The starting design is an antibody Fv with no settled position on its target: the prediction cannot place it reliably. That target is a T9SS type A sorting domain-containing protein from Chryseobacterium, possibly just one domain of it.

Target sequence: MPPGEANQEKATFNVFPNPVAKGNTLYFNRAQGYELYDMSGKLTKKEKNALTIPTSELSSGIYVMKTTDGYTKRIIVK

Starting design: VH: EVQLVESGGGLVQPGGSLRLSCAASGFTLSDYFDHWVRQAPGKGLEWVAAIFSDGSLIYYADSVKGRFTISADTSKNTAYLQMNSLRAEDTAVYYCSRIILGEAKVVWGQGTLVTVSS VL: DIQMTQSPSSLSASVGDRVTITCRASQDIDNNLAWYQQKPGKAPKLLIYSADSLQSGVPSRFSGSRSGTDFTLTISSLQPEDFATYYCQQTYSESFTFGQGTKVEIK

A model of the two together, with the target as the first chain:
Amino acid sequence: MPPGEANQEKATFNVFPNPVAKGNTLYFNRAQGYELYDMSGKLTKKEKNALTIPTSELSSGIYVMKTTDGYTKRIIVK
Amino acid sequence: EVQLVESGGGLVQPGGSLRLSCAASGFTLSDYFDHWVRQAPGKGLEWVAAIFSDGSLIYYADSVKGRFTISADTSKNTAYLQMNSLRAEDTAVYYCSRIILGEAKVVWGQGTLVTVSS
Amino acid sequence: DIQMTQSPSSLSASVGDRVTITCRASQDIDNNLAWYQQKPGKAPKLLIYSADSLQSGVPSRFSGSRSGTDFTLTISSLQPEDFATYYCQQTYSESFTFGQGTKVEIK
């Protein structure tokens, strides 16, 4: 549960598949805004509200996704 | 400007323990990764461990897994490296570095010397 | 673990020379490669990230390139302040491996 979000029912956020083969699509189990950073700290994708992330334009590697709800997810594009 | 200051280095016998600190100053931060990187005297750089700013993602080099623990206290803007079961080959200058998300910017501390010797 | 092999281990050059340092990854790492400069007694300094992106404040004489698993750092016209040791680092996997370093010395 992100800090400062009172009385909200906790819902697990998931993104699949992870790892994802480059060119395939990541799917969220519910809509989220997100920012996607590579390991150098570069912002590579940002959406205010999405159900998916297409990966065809991403380099293979490790990413950190931060969601609007405050979730942090490691994403592996292989 | 952000500055990182390592502390906690010193002389320790094999099998001993030390805790290193990496204190940041001057930040109003976005998210970041903190890394520990070490350099044995006269040798190259060796990555040791990393932790994401909220503590949720942690990585270790194989050479230190099970002996070292990286942690962070975000309220103190400080990362830690707990080093247990120290060996002579752990002797190095230990640097902390911070990769700031959104900026592709890396800040380094000055390093702290750890000497593991009888 | 992904091994990063730098060549040469050292080189001698004169001010004004074009210097080329290579780093080979043991597997495909896409563009997940950084170059660092380190002077004696100092912390490393990031020069290049994402294989070919120049870090802010780094002189334009530094450049990076990639061909498959081979990565190159080029200094187009060596300056006195460029005598240092250079390291590559992969950021593709969770091991974040450095190359062994390349020392650039004055001829």

All structures and binding effects here come from computation, not from measurement. Binder residues are marked VH or VL and numbered sequentially along each chain. Each step alters the running best, initially the starting design.

The first step is VH S56R in CDR-H2, where Ser56 has no dependable contacts to report. Is this variant expected to bind worse?

Result: No, better, and the change is kept. The binder now has a defined pose, with Arg56 brushing the target's Gly70 and Thr72. Such light contact does not fully explain the gain.

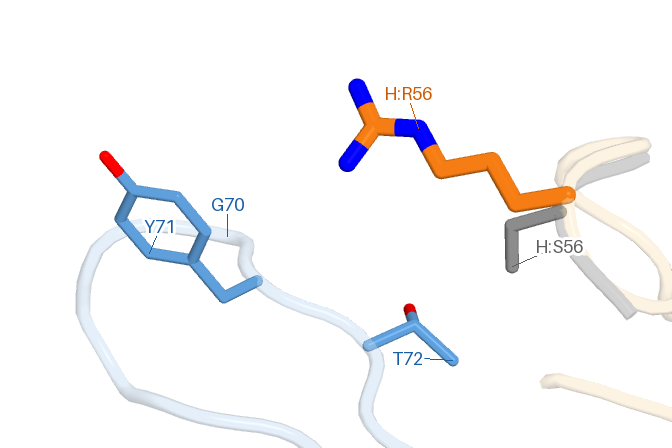
VH S56R beside target Gly70, Tyr71 and Thr72, with the old side chain gray, the new one orange and target residues blue. In every panel, a dashed line is a polar contact in that particular model; the text goes by what most predictions agree on, which may be fewer bonds.

In the same loop, VH Asp54 hydrogen-bonds to the target's Thr72. Does D54R bind more tightly in the prediction?

Result: No, predicted binding is essentially unchanged, so Asp54 stays. The arginine gives up that bond and sits near the target's like-charged Lys66, yet neither seems to matter much.

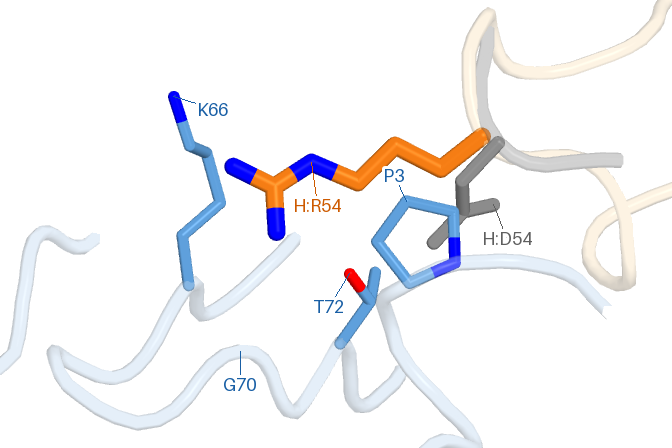
VH D54R with target Lys66, Gly70 and Thr72.

VL Tyr92, in CDR-L3, rests against the target's Ser60 and Gly61. Is the Y92K version a better predicted binder?

Result: No, it is far poorer and is dropped. The pose becomes uncertain. One possible reason is that another positive charge is unwelcome on a target surface already bearing Lys22 and Lys78.

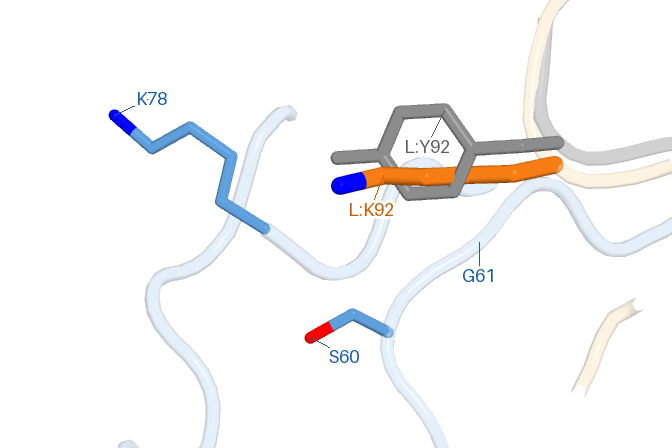
VL Y92K with target Ser60, Gly61 and Lys78.

Nearby, VL Glu94 lies against the target's Ile62 and forms a salt bridge with its Arg74. Where does E94I land relative to the running best?

Result: On par, and it is not adopted. Isoleucine keeps the Ile62 contact but cannot pair with arginine. The salt bridge may be dispensable, or hydrophobic packing may make up for it.

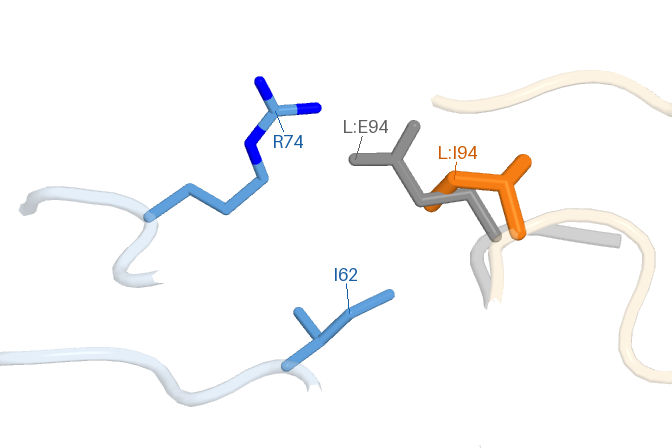
VL E94I with target Ile62 and Arg74.

VH Leu101, in CDR-H3, leans on the target's Tyr37. Is the L101V variant predicted to bind worse?

Result: Yes, worse, so leucine remains. The binder can no longer be placed reliably. Valine is shorter and branches next to the backbone, so it probably reaches the tyrosine ring less well.

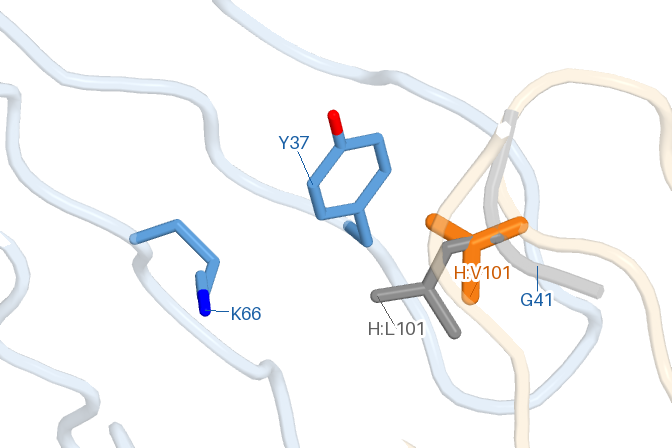
VL-neighbouring CDR-H3 change VH L101V with target Tyr37, Gly41 and Lys66.

Next door, VH Gly102 makes a backbone-to-backbone hydrogen bond with the target's Gly41. Does G102A tighten modelled binding?

Result: No, modelled binding is weaker, and glycine stays. No clear pose emerges. Even a methyl group may crowd this close approach or disfavor the backbone shape it requires.

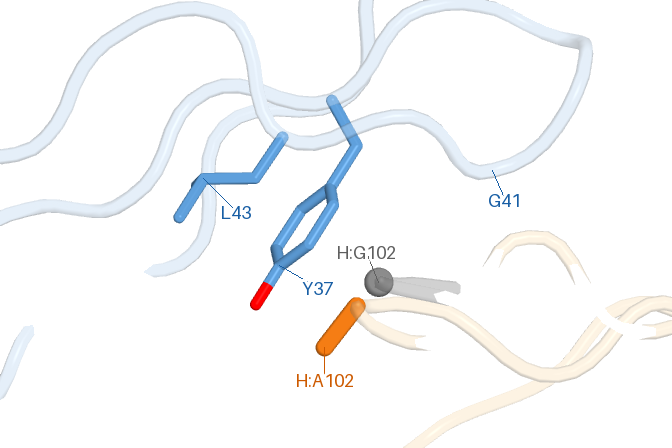
VH G102A with target Tyr37, Gly41 and Leu43.

Back in CDR-H2, VH Leu57 touches the target's Val64. Is the L57F version a better predicted binder than the running best?

Result: Yes, it is the better one and carries forward. Phe57 spreads across the target's Val64, Thr72, Lys73 and Arg74, while VH Arg56 now presses on Thr72 and hydrogen-bonds to its backbone. VH Asp54 loses its Thr72 bond and VH Tyr59 its packing on Arg74. The ring's broader coverage of the strand plausibly outweighs these losses.

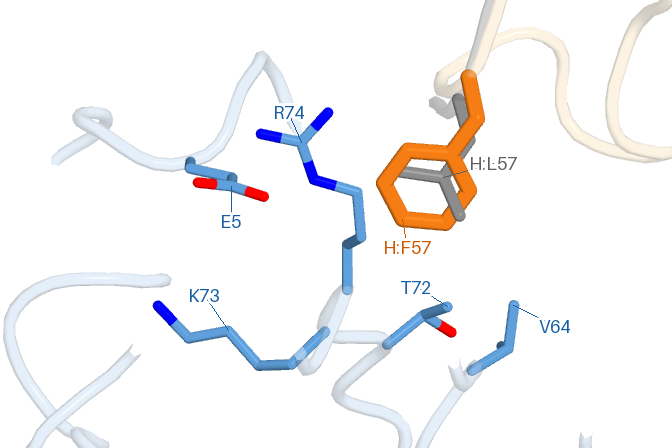
VH L57F with target Val64, Thr72, Lys73 and Arg74.

The next step, VH R56S, restores the original serine in place of the arginine that lies against target Thr72 and bonds to its backbone. Where does this variant land?

Result: Below the running best, so Arg56 stays. Serine only grazes Thr72, apparently too short to replace the arginine's contacts in this setting.

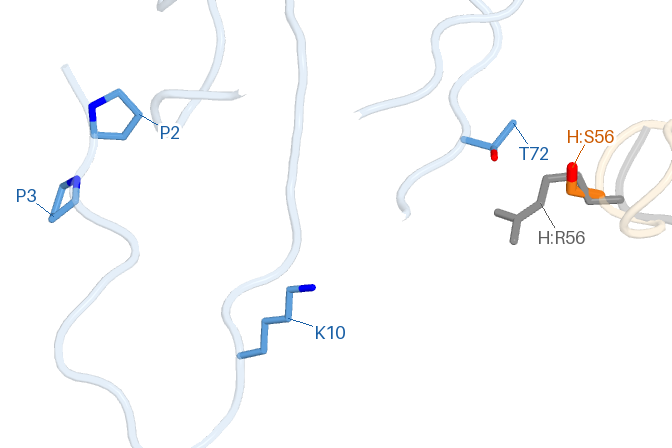
VH R56S with target Pro2, Pro3, Lys10 and Thr72.

VH Phe33, in CDR-H1, sits on the target's Met39 and Val64. Is F33W expected to bind worse?

Result: No, better, and it is retained. Tryptophan meets the same partners, its larger ring probably covering this hydrophobic patch more fully. Meanwhile VH Phe57 leaves Val64, and VH Tyr59 gains a hydrogen bond to the target's Arg74.

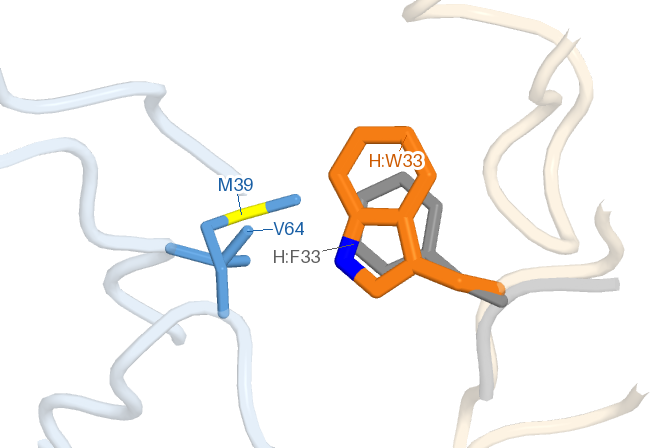
VH F33W with target Met39 and Val64.

In CDR-L1, VL Asn31 hydrogen-bonds to the target's Ser59. Does N31D bind more tightly in the model?

Result: Yes, it is predicted to, and it joins the running best. Aspartate keeps the same bond, so the contacts alone do not explain the gain. Its negative charge may strengthen that bond or suit the lysine-rich target.

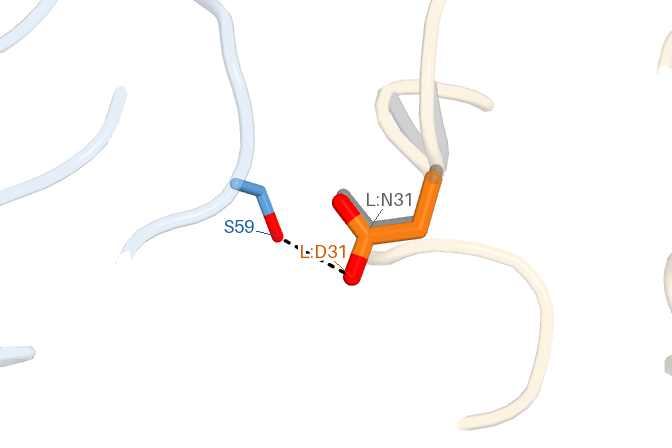
VL N31D with target Ser59.

VL Y92G removes the tyrosine side chain that rests on the target's Ser60 and Gly61. Is this version a better predicted binder?

Result: No, the two are on par, and tyrosine stays. Glycine makes only faint contact with Gly61. Since the ring can go at little cost, the earlier Y92K setback more likely came from introducing lysine than from losing tyrosine.

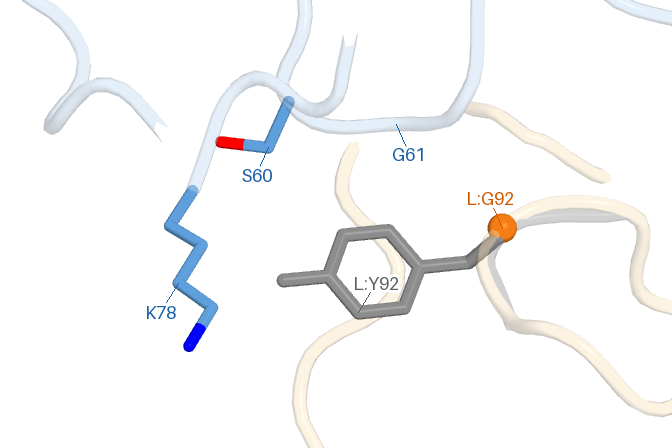
VL Y92G with target Ser60, Gly61 and Lys78.

VH Asp31, in CDR-H1, both nestles against the target's Lys66 and forms a salt bridge with it. Where does D31E land?

Result: Below the running best, and it is discarded. Glutamate still touches Lys66, but the salt bridge is gone. The charge is the same, so the extra length presumably misplaces the carboxylate.

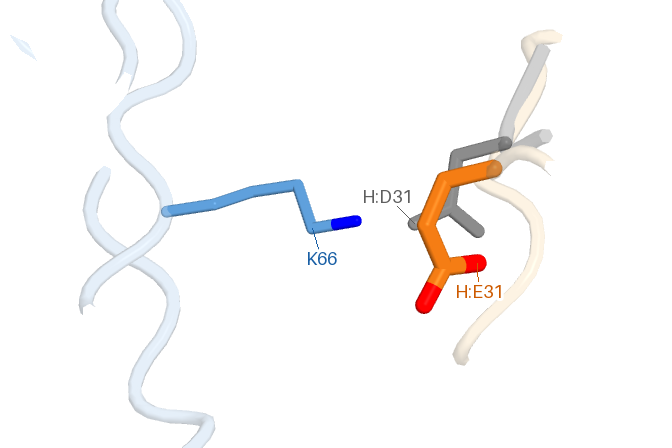
VH D31E with target Lys66.

VL Asn32, in CDR-L1, hydrogen-bonds to the backbone of the target's Ser60. Is N32Q predicted to bind worse?

Result: No, about equally, and asparagine remains. Glutamine trades the bond for glancing contacts with the target's Asp38, Ser59 and Ser60, and VH Asp31 loses its packing against Lys66. The Ser60 bond appears to be optional.

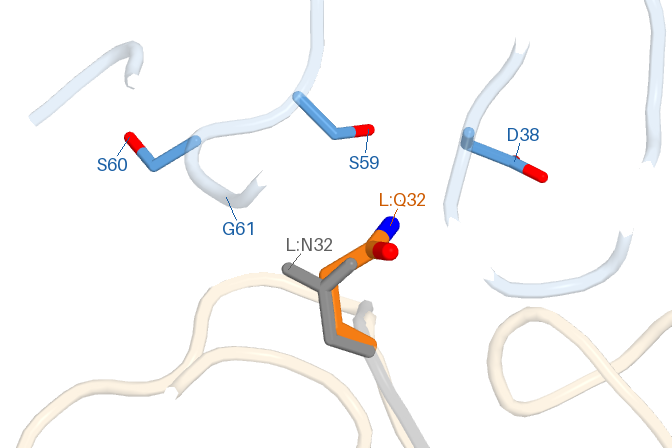
VL N32Q with target Asp38, Ser59, Ser60 and Gly61.

VL Glu94 still holds its salt bridge to the target's Arg74. Does E94P tighten predicted binding?

Result: No, the prediction is essentially unchanged, so Glu94 stays. Proline just skims the target's Ile62, which VH Tyr59 now contacts. Packing is lost between VH Asp31 and target Lys66, and between VL Asp30 and target Ser60. As with isoleucine, the salt bridge seems expendable.

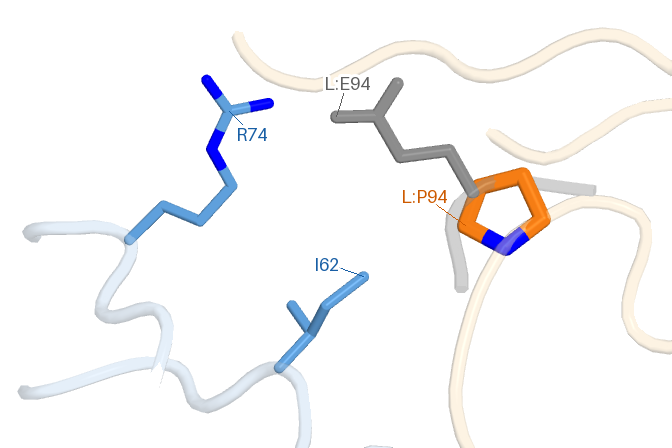
VL E94P with target Ile62 and Arg74.

VL Tyr49, a framework residue, lies against the target's Ser40. Is the Y49L version a better predicted binder?

Result: No, it is much poorer and is set aside. Leucine still reaches Ser40, but VH Ile99 no longer does. The tyrosine may help organize both chains around this target loop.

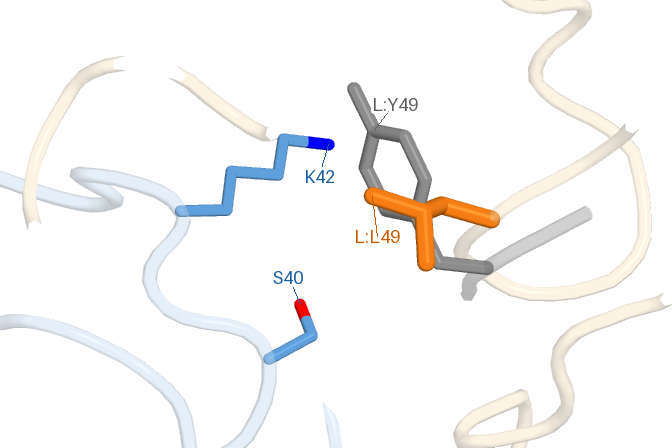
VL Y49L with target Ser40 and Lys42.

This step combines VH R56S, VL N32Q and VL E94P. The old residues bond, respectively, to the target's Thr72 backbone, Ser60 backbone and Arg74 side chain. Where does the combination land?

Result: Above the running best, and all three changes are kept. Ser56 has no lasting target contact, Gln32 lightly touches Asp38, Ser59 and Ser60, and Pro94 settles against Ile62. VH Asp31 loses its packing on Lys66 but keeps the salt bridge. Alone, one change was worse and two were neutral, so none can take the credit, and the contacts do not explain the joint gain.

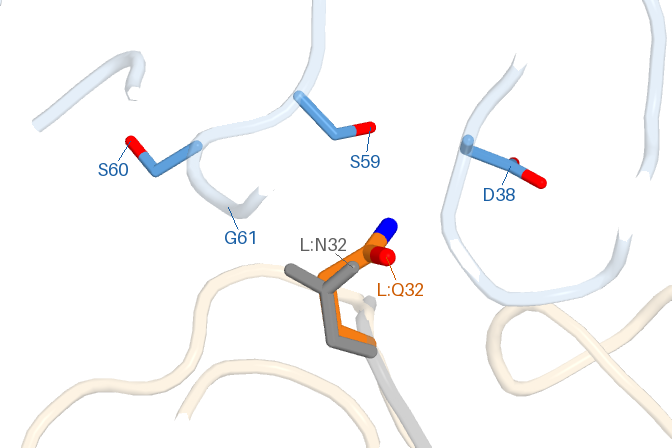
VL N32Q, one of the combined changes, with target Asp38, Ser59, Ser60 and Gly61.

This combination is the best design overall, predicted to be far better than the start and to have a well-defined interface. It carries VH F33W and L57F with VL N31D, N32Q and E94P, while VH position 56 is serine again.

Final design: VH: EVQLVESGGGLVQPGGSLRLSCAASGFTLSDYWDHWVRQAPGKGLEWVAAIFSDGSFIYYADSVKGRFTISADTSKNTAYLQMNSLRAEDTAVYYCSRIILGEAKVVWGQGTLVTVSS VL: DIQMTQSPSSLSASVGDRVTITCRASQDIDDQLAWYQQKPGKAPKLLIYSADSLQSGVPSRFSGSRSGTDFTLTISSLQPEDFATYYCQQTYSPSFTFGQGTKVEIK

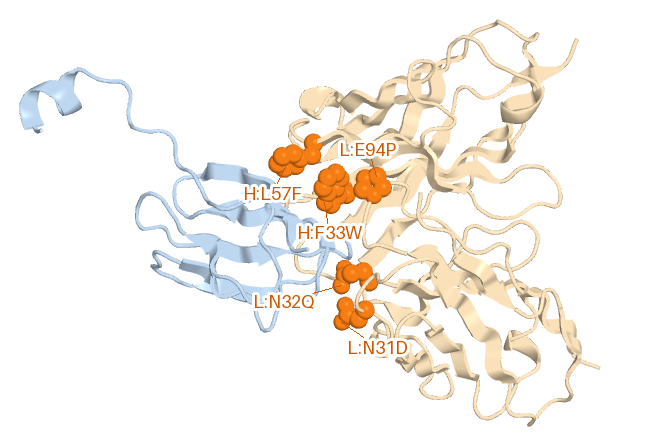
The whole final complex, with the target pale blue, the binder pale orange and side chains that differ from the start as orange spheres.

For this target, the predictions favor large aromatics over the exposed strands and the adjoining Met39: VH Trp33 on Met39 and Val64, and VH Phe57 along Thr72 to Arg74. VH Phe52 and VL Phe96 add packing, though neither was varied. Around the target's Tyr37 to Gly41, they favor leucine at VH 101, glycine at VH 102 and tyrosine at VL 49.

The favored polar contacts come from aspartates: VH Asp31 to Lys66 and VL Asp31 to Ser59, with the untested VL Asp30 pairing with Lys22. VH 54, VL 32 and VL 94 tolerate the substitutions tried, while the preference at VH 56 depends on the rest of the design. The predictions argue against lysine at VL 92, leucine at VL 49, shortening VH Leu101, adding a side chain at VH 102 and lengthening VH Asp31.